Designing a nanobody against a recombinase family protein

An arginine on one of the target's helices marks this binding site, its long, positively charged side chain surrounded by the nanobody's loops. The target is a recombinase family protein from Eubacteriales, possibly a single domain of it. Every structure and binding effect described here comes from computation, not measurement.

Target sequence: MNPNQHTKAAGSATDLYYPRAWAYARESKATPALPQQLADLCAAARLEGYCMVGQSCDSTRRSMIRRPGRRALLRAVRNGQIDDVFVTRLSQLSSKRSRLRHILALFQRKNVRIHTTEIDLRYDLYRHGLDGVLL

Starting nanobody: QVQLQESGGGLVQPGGSLRLSCIASGRTSDIDIMGWFRQVPGKERTFVSGIWTDDGVAYYVNSVKGRFTISRDRAKNTVYLQMNSLKPEDTAVYYCAAIDLINHPLYWGQGTQVTVSS

Structure prediction before any mutation:
């Protein structure tokens, strides 16, 4: 079975389960504008066969303290509604190290995997050897 | 920029012990996690153990739990891997690793050979 195949929402009964993905984008100087970020994240998820069930974003201006896009993501995680999160970089979830660690711990408790679209050897520890640290 | 240097590898009989050390130098204040990977020729590096640098919470792959202990000396910027009850399948090159979760640089040491011969 390929866990990235088929969705039950296609109007036919299928025995396969597709991981439900959420794309989260955040405006920053180091990342593309929000529409391009979301397009890139959704494209990466589709190439891997994920079902995109939600997306959200945050601007740096009026909502930077509140971050309603992140709040929506975290609510979906707490409620067991998603299996995978796509972001450009981990620091999109938080630039504060302690906050980021708490978010990663929540994802680990809820069996939510994190994907970054930035291809970088800097994520090797994250992707291959952090079963007990991140995933 | 962070540099990592391992030491403490060597040849040991099954059931023996070794203690690996990894000294970190350079800009180490942003490192969130330090750990150890190992590699057998022809295979990918695999996770062995990791430690959070802020509170010392440690993690281990199942095959080494109870035999290996990771620890850190904050004053010396050094991470240790105490390896007890060594088995021939522990034979590998052991690499120290460090990660900055915010900027996502991953740093590697040069590796130290551990050989457990029966």
């Amino acid at each position: 079975m390929n866990p990235n195949q088929h969705t039950k929402a296609a109007g036919s009964a299928t025995d396969l389960y597709y991981p439900r993905a959420w794309a989260y984008a955040r405006e920053s100087k180091a990342t593309p504008a929000l529409p391009q970020q979301l397009a890139d994240l959704c494209a990466a998820a589709r190439l891997e066969g994920y079902c995109m069930v939600g997306q959200s974003c945050d601007s740096t201006r009026r909502s930077m303290i509140r971050r309603p896009g992140r709040r929506a993501l975290l609510r979906a995680v707490r409620n067991g509604q998603i299996d995978d999160v796509f972001v450009t970089r981990l620091s999109q979830l938080s630039s504060k190290r302690s906050r980021l660690r708490h978010i990663l711990a929540l994802f680990q408790r809820k069996n939510v995997r994190i994907h970054t679209t930035e291809i970088d050897l800097r994520y090797d520890l994250y992707r291959h050897g952090l079963d007990g640290v991140l995933l | 920029q962070v540099q990592l240097q391992e030491s403490g590898g060597g040849l040991v009989q099954p059931g023996g012990s070794l203690r690996l050390s990894c000294i970190a130098s350079g800009r180490t204040s942003d490192i969130d996690i330090m750990g150890w990977f190992r590699q057998v020729p022809g295979k990918e590096r695999t996770f062995v153990s990791g430690i959070w640098t802020d509170d010392g919470v440690a993690y281990y792959v199942n095959s080494v739990k109870g035999r290996f202990t990771i620890s850190r000396d904050r004053a010396k910027n050094t991470v240790y891997l105490q390896m007890n009850s060594l088995k021939p399948e522990d034979t590998a090159v052991y690499y120290c690793a460090a990660i900055d979760l915010i900027n996502h640089p991953l740093y590697w040491g040069q590796g130290t050979q551990v050989t457990v011969s029966s």

Numbering runs sequentially along each chain rather than following an antibody scheme. The arginine is target R97, and R101 lies a helical turn away. Each step changes the nanobody and is compared with the parent sequence, the best design so far.

Step 1. In CDR2, D55 forms a salt bridge with target R101, while Y59 grazes target G132 and V133. What does D55→S + Y59→D do?

Result: The pair is computed to be unfavorable. S55 finds no steady partner, D59 rests against target V133, and the pose shifts. Binder D32 now pairs with target R101, but binder H104 loses target L90. Removing the charge at 55 may be responsible, though neither change is isolated.

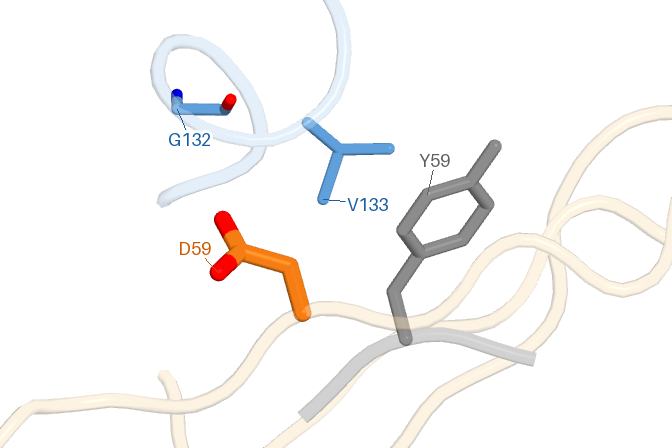
Y59→D near target G132 and V133, with the old side chain gray, the new one orange and target residues blue. These views use one predicted model apiece and draw its polar contacts as dashes; the text goes by what most predictions agree on, which may be fewer bonds.

Step 2. D30 in CDR1 holds target R97 through packing, a salt bridge and a backbone hydrogen bond, and D55 pairs with target R101. How does D30→L + D55→N fare?

Result: It is computed to be strongly unfavorable, with no reliable pose. Both changes remove negative charge facing arginines, a plausible cost that could come mostly from either one.

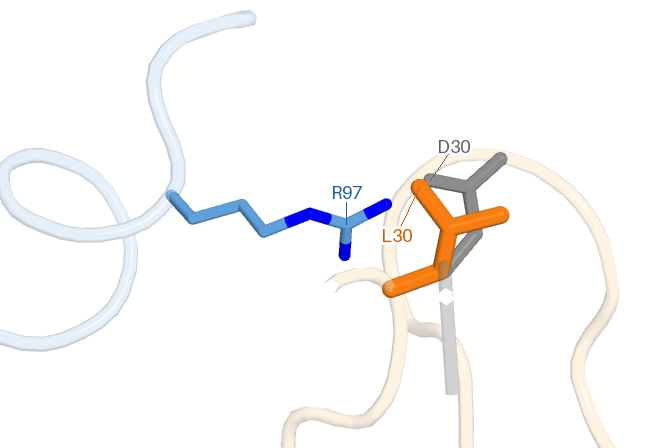
D30→L beside target R97.

Step 3. Y59 only brushes target G132 and V133. What follows from Y59→S alone?

Result: Predicted binding is about the same, and the parent sequence stays. S59 hydrogen-bonds to the backbone of target G132 and contacts L135. The ring seems dispensable in this setting.

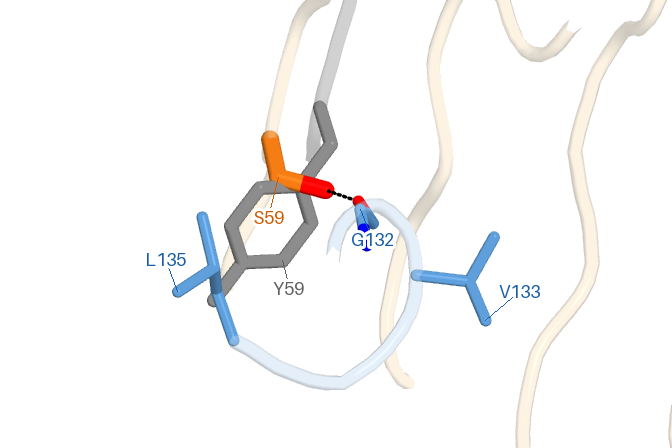
Y59→S with target G132, V133 and L135.

Step 4. W52 in CDR2 lies against target R101, and I102 in CDR3 against target S91, S95 and R97. What is the effect of W52→L + I102→V?

Result: The combination is computed to be highly unfavorable, and its placement is uncertain. Both side chains shrink, probably sacrificing packing around the arginines.

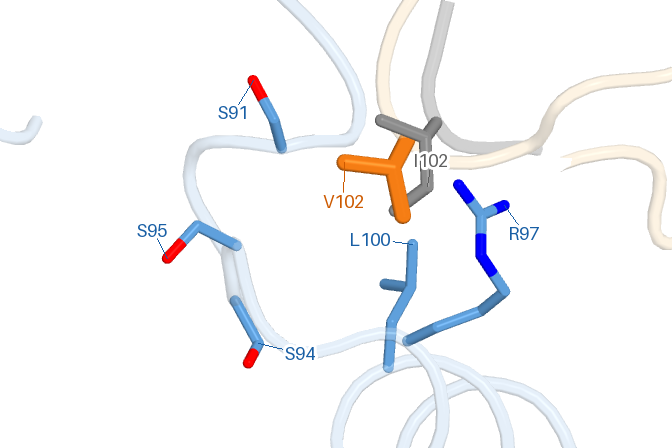
I102→V among target S91, S95, R97 and L100.

Step 5. I102 contacts target S91, S95 and R97, while L106 touches target D124. What happens with I102→E + L106→D?

Result: These changes are computed to be unfavorable and give no dependable pose. Glutamate might seem suited to an arginine neighbor, but burying charge is costly, and D106 may repel target D124.

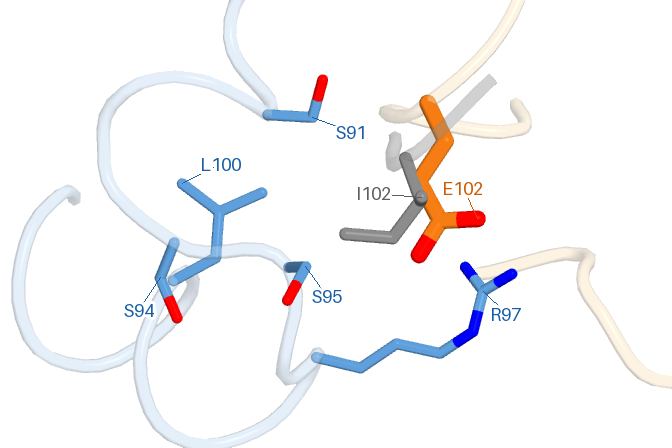
I102→E laid onto the parent's pose, near target S91, S95 and R97.

Step 6. I33 in CDR1 rests on target V133. What does its isomer do in I33→L?

Result: The change is computed to be roughly neutral and is not kept. L33 meets target L134 instead, and binder H104 gains a hydrogen bond to the backbone of target S91. This hydrophobic loop apparently accepts either shape.

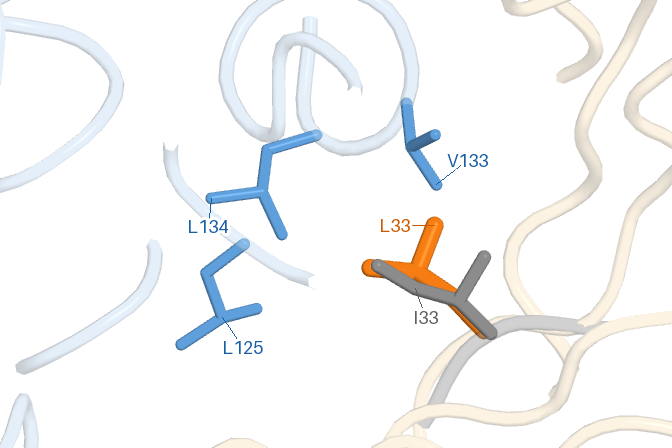
I33→L near target L125, V133 and L134.

Step 7. D100 in CDR3 makes a salt bridge with target R97. How does D100→Q compare?

Result: This single change is computed to be very unfavorable, leaving no trustworthy pose. Glutamine can hydrogen-bond but is longer and uncharged, suggesting that a short acid matters here.

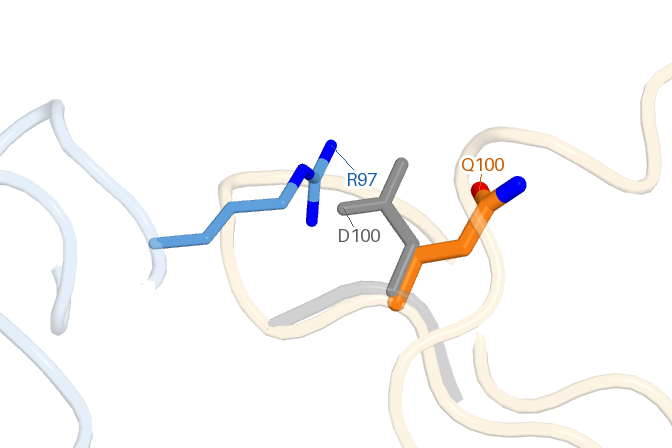
D100→Q laid onto the parent's pose, beside target R97.

Step 8. I102 sits against target S91, S95 and R97, and L106 against target D124. What comes of I102→W + L106→I?

Result: Together they are computed to be sharply unfavorable, and the nanobody cannot be placed with confidence. Tryptophan may crowd its niche, although the altered branching at 106 could contribute.

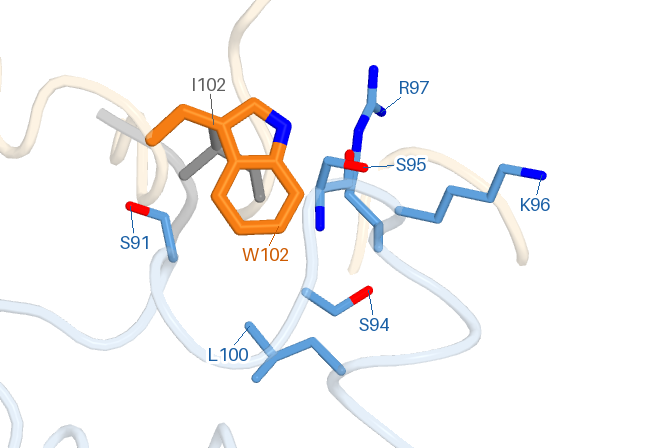
I102→W among target S91, S95, R97 and L100.

Step 9. W52 leans on target R101. What does a different aromatic do in W52→Y?

Result: Tyrosine is computed to be strongly unfavorable, with no convincing pose. Tryptophan's broad ring system probably covers the arginine in a way that smaller side chains cannot.

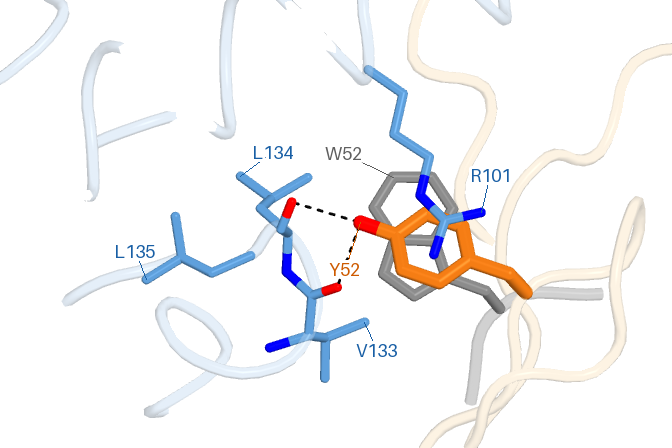
W52→Y with target R101, V133, L134 and L135.

Step 10. H104 contacts target R89 and L90 and hydrogen-bonds to the L90 backbone, while P105 has no lasting partner. What does H104→Y + P105→Q bring?

Result: The pair is computed to be favorable and enters the parent sequence. Y104 settles on target I119 and L121, and Q105 still makes no steady contact. Binder F47 reaches target L130 and binder Y59 hydrogen-bonds to target Q108, though binder D54 loses its salt bridge to target R101. The larger ring may suit the hydrophobic patch, but replacing proline could also help by relaxing the loop.

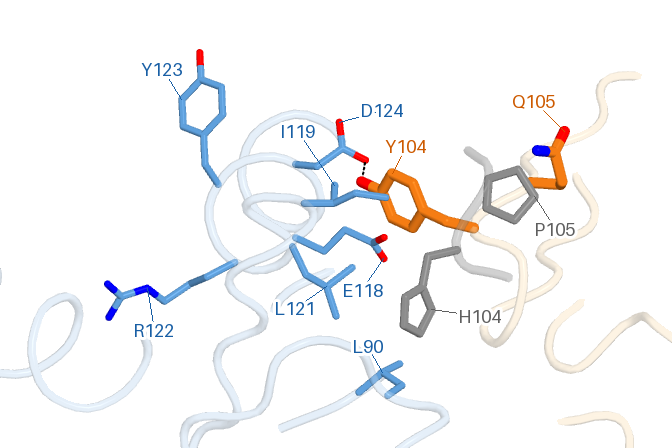
H104→Y + P105→Q near target L90, E118, I119 and L121.

Step 11. L101 in CDR3 nestles against target L90 and L134. What is the outcome of L101→F?

Result: Phenylalanine is computed to be highly unfavorable, and no clear pose emerges. The leucine-lined space may be too tight for a rigid ring.

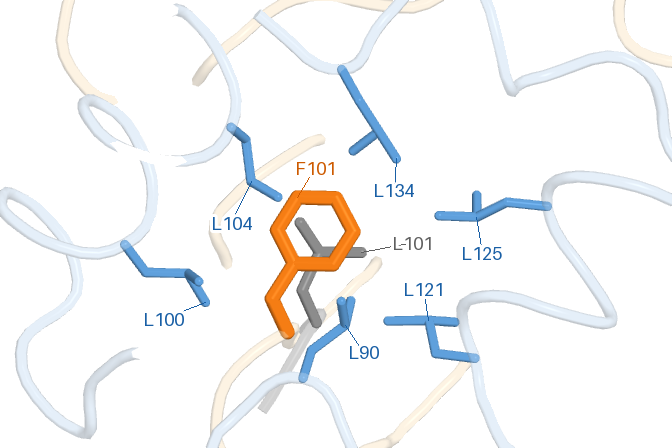
L101→F among target L90, L100, L104 and L134.

Step 12. D30 has a salt bridge and a backbone hydrogen bond with target R97, while V57 skims target R101. How does D30→S + V57→R turn out?

Result: It is computed to be very unfavorable, without a credible pose. Placing a positive charge near target R101 may cause repulsion, and the lost acid's share cannot be separated.

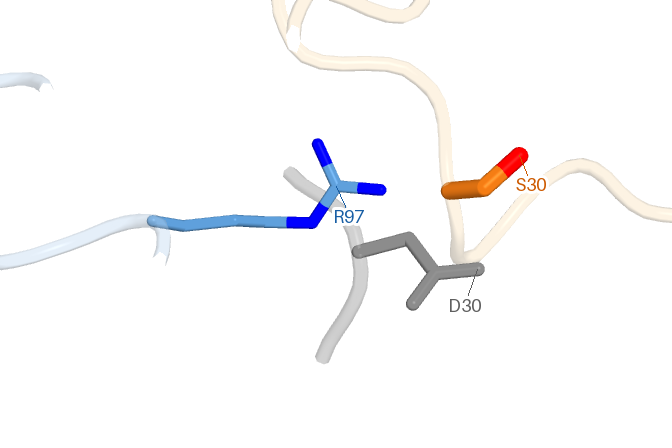
D30→S beside target R97.

Step 13. D55 both packs against target R101 and pairs with its charge. What does D55→Y do?

Result: The swap is computed to be strongly unfavorable, and the binding mode becomes uncertain. Together with the serine and asparagine variants, this points to a need for negative charge at 55.

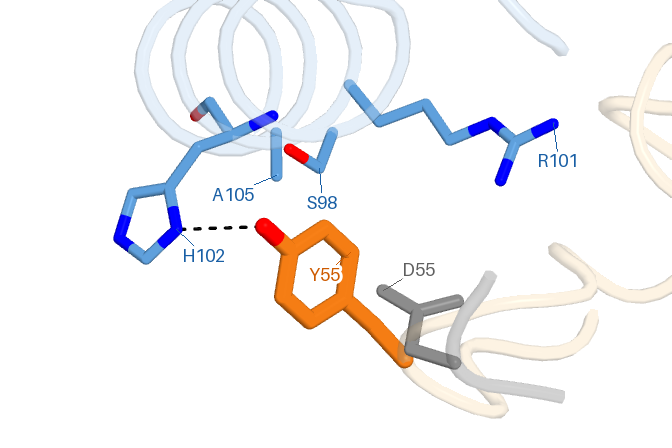
D55→Y near target S98, R101 and H102.

Step 14. In the current parent sequence, L106 contacts target H128. What follows from L106→Y?

Result: This change is computed to be strongly favorable and is carried forward. Y106 retains target H128, adds L130 and hydrogen-bonds to D124. Elsewhere, binder Y59 meets target L134 and binder L101 meets target L135. Tyrosine probably suits this mixed surface by offering a ring for packing and a hydroxyl for the acid.

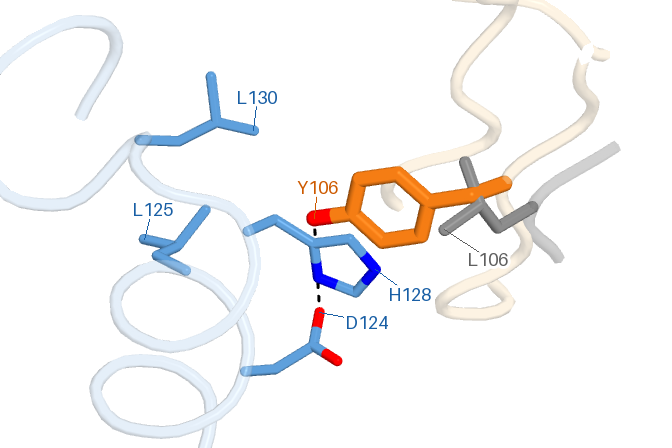
L106→Y with target D124, L125, H128 and L130.

Step 15. Y59 hydrogen-bonds to target Q108 and touches L134, while Y106 engages target D124, H128 and L130. What about Y59→H + Y106→A?

Result: The pair is computed to be sharply unfavorable. H59 rests on target V133, A106 has no steady contact, and the pose moves, separating binder F37 from target L130. Given step 14, losing the ring at 106 is the likelier cause.

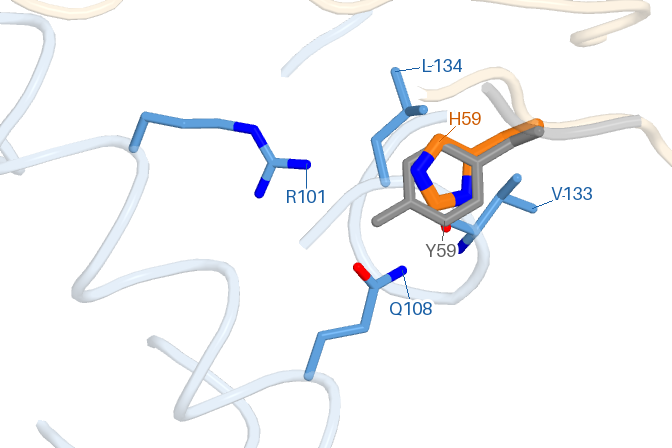
Y59→H near target R101, Q108, V133 and L134.

Step 16. D30 holds target R97 by packing, charge and a backbone hydrogen bond, and Y59 contacts target Q108 and L134. How does D30→W + Y59→R compare?

Result: Predicted binding is essentially unchanged, so the parent sequence stands. W30 keeps only the backbone hydrogen bond. R59 retains both target partners and adds packing and a hydrogen bond at target V133. Either the salt bridge at 30 is dispensable or R59 compensates for it.

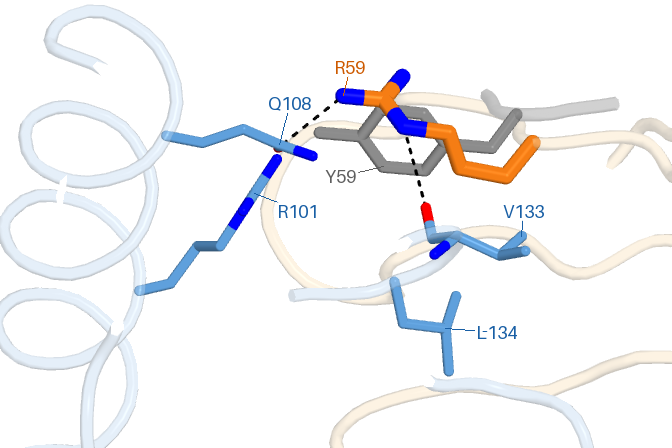
Y59→R near target R101, Q108, V133 and L134.

The best design comes from step 14 and carries H104→Y + P105→Q + L106→Y. It has a confidently modelled interface and is computed to be far more favorable than the start.

Final nanobody: QVQLQESGGGLVQPGGSLRLSCIASGRTSDIDIMGWFRQVPGKERTFVSGIWTDDGVAYYVNSVKGRFTISRDRAKNTVYLQMNSLKPEDTAVYYCAAIDLINYQYYWGQGTQVTVSS

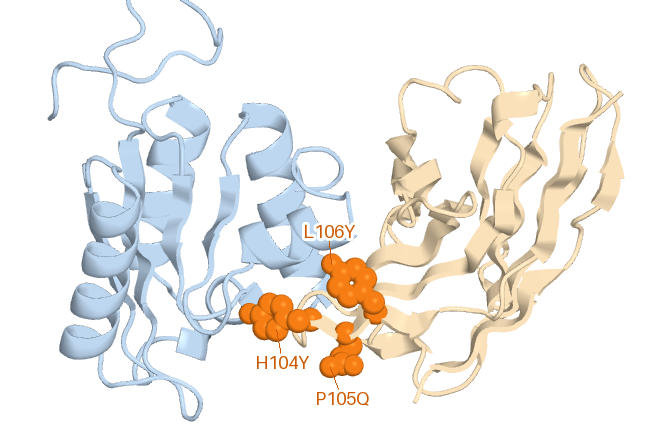
The final complex, with the target pale blue, the nanobody pale orange and side chains that differ from the start as orange spheres.

For this target, the predictions favor acids facing the arginines: binder D100 at target R97 and binder D55 at target R101, whose side chain is also covered by binder W52. Binder D30 and D32 pair with R97 too, though D30 appears replaceable in some combinations and D32 is untested.

In CDR3, they favor medium-sized aliphatic residues at 101 and 102, and tyrosine at 106 against target D124, H128 and L130. Y104, which in the final model packs on target I119 and L121 and hydrogen-bonds to E118, is supported only together with Q105. Framework F37 and F47 also meet target L130, while binder positions 33 and 59 allow some variation.

The predictions argue against neutralizing binder D55 or D100, shrinking W52, or putting a ring at 101. Less certainly, because the evidence comes from paired changes, they discourage resizing or charging 102, an acid or alanine at 106, and positive charge at 57.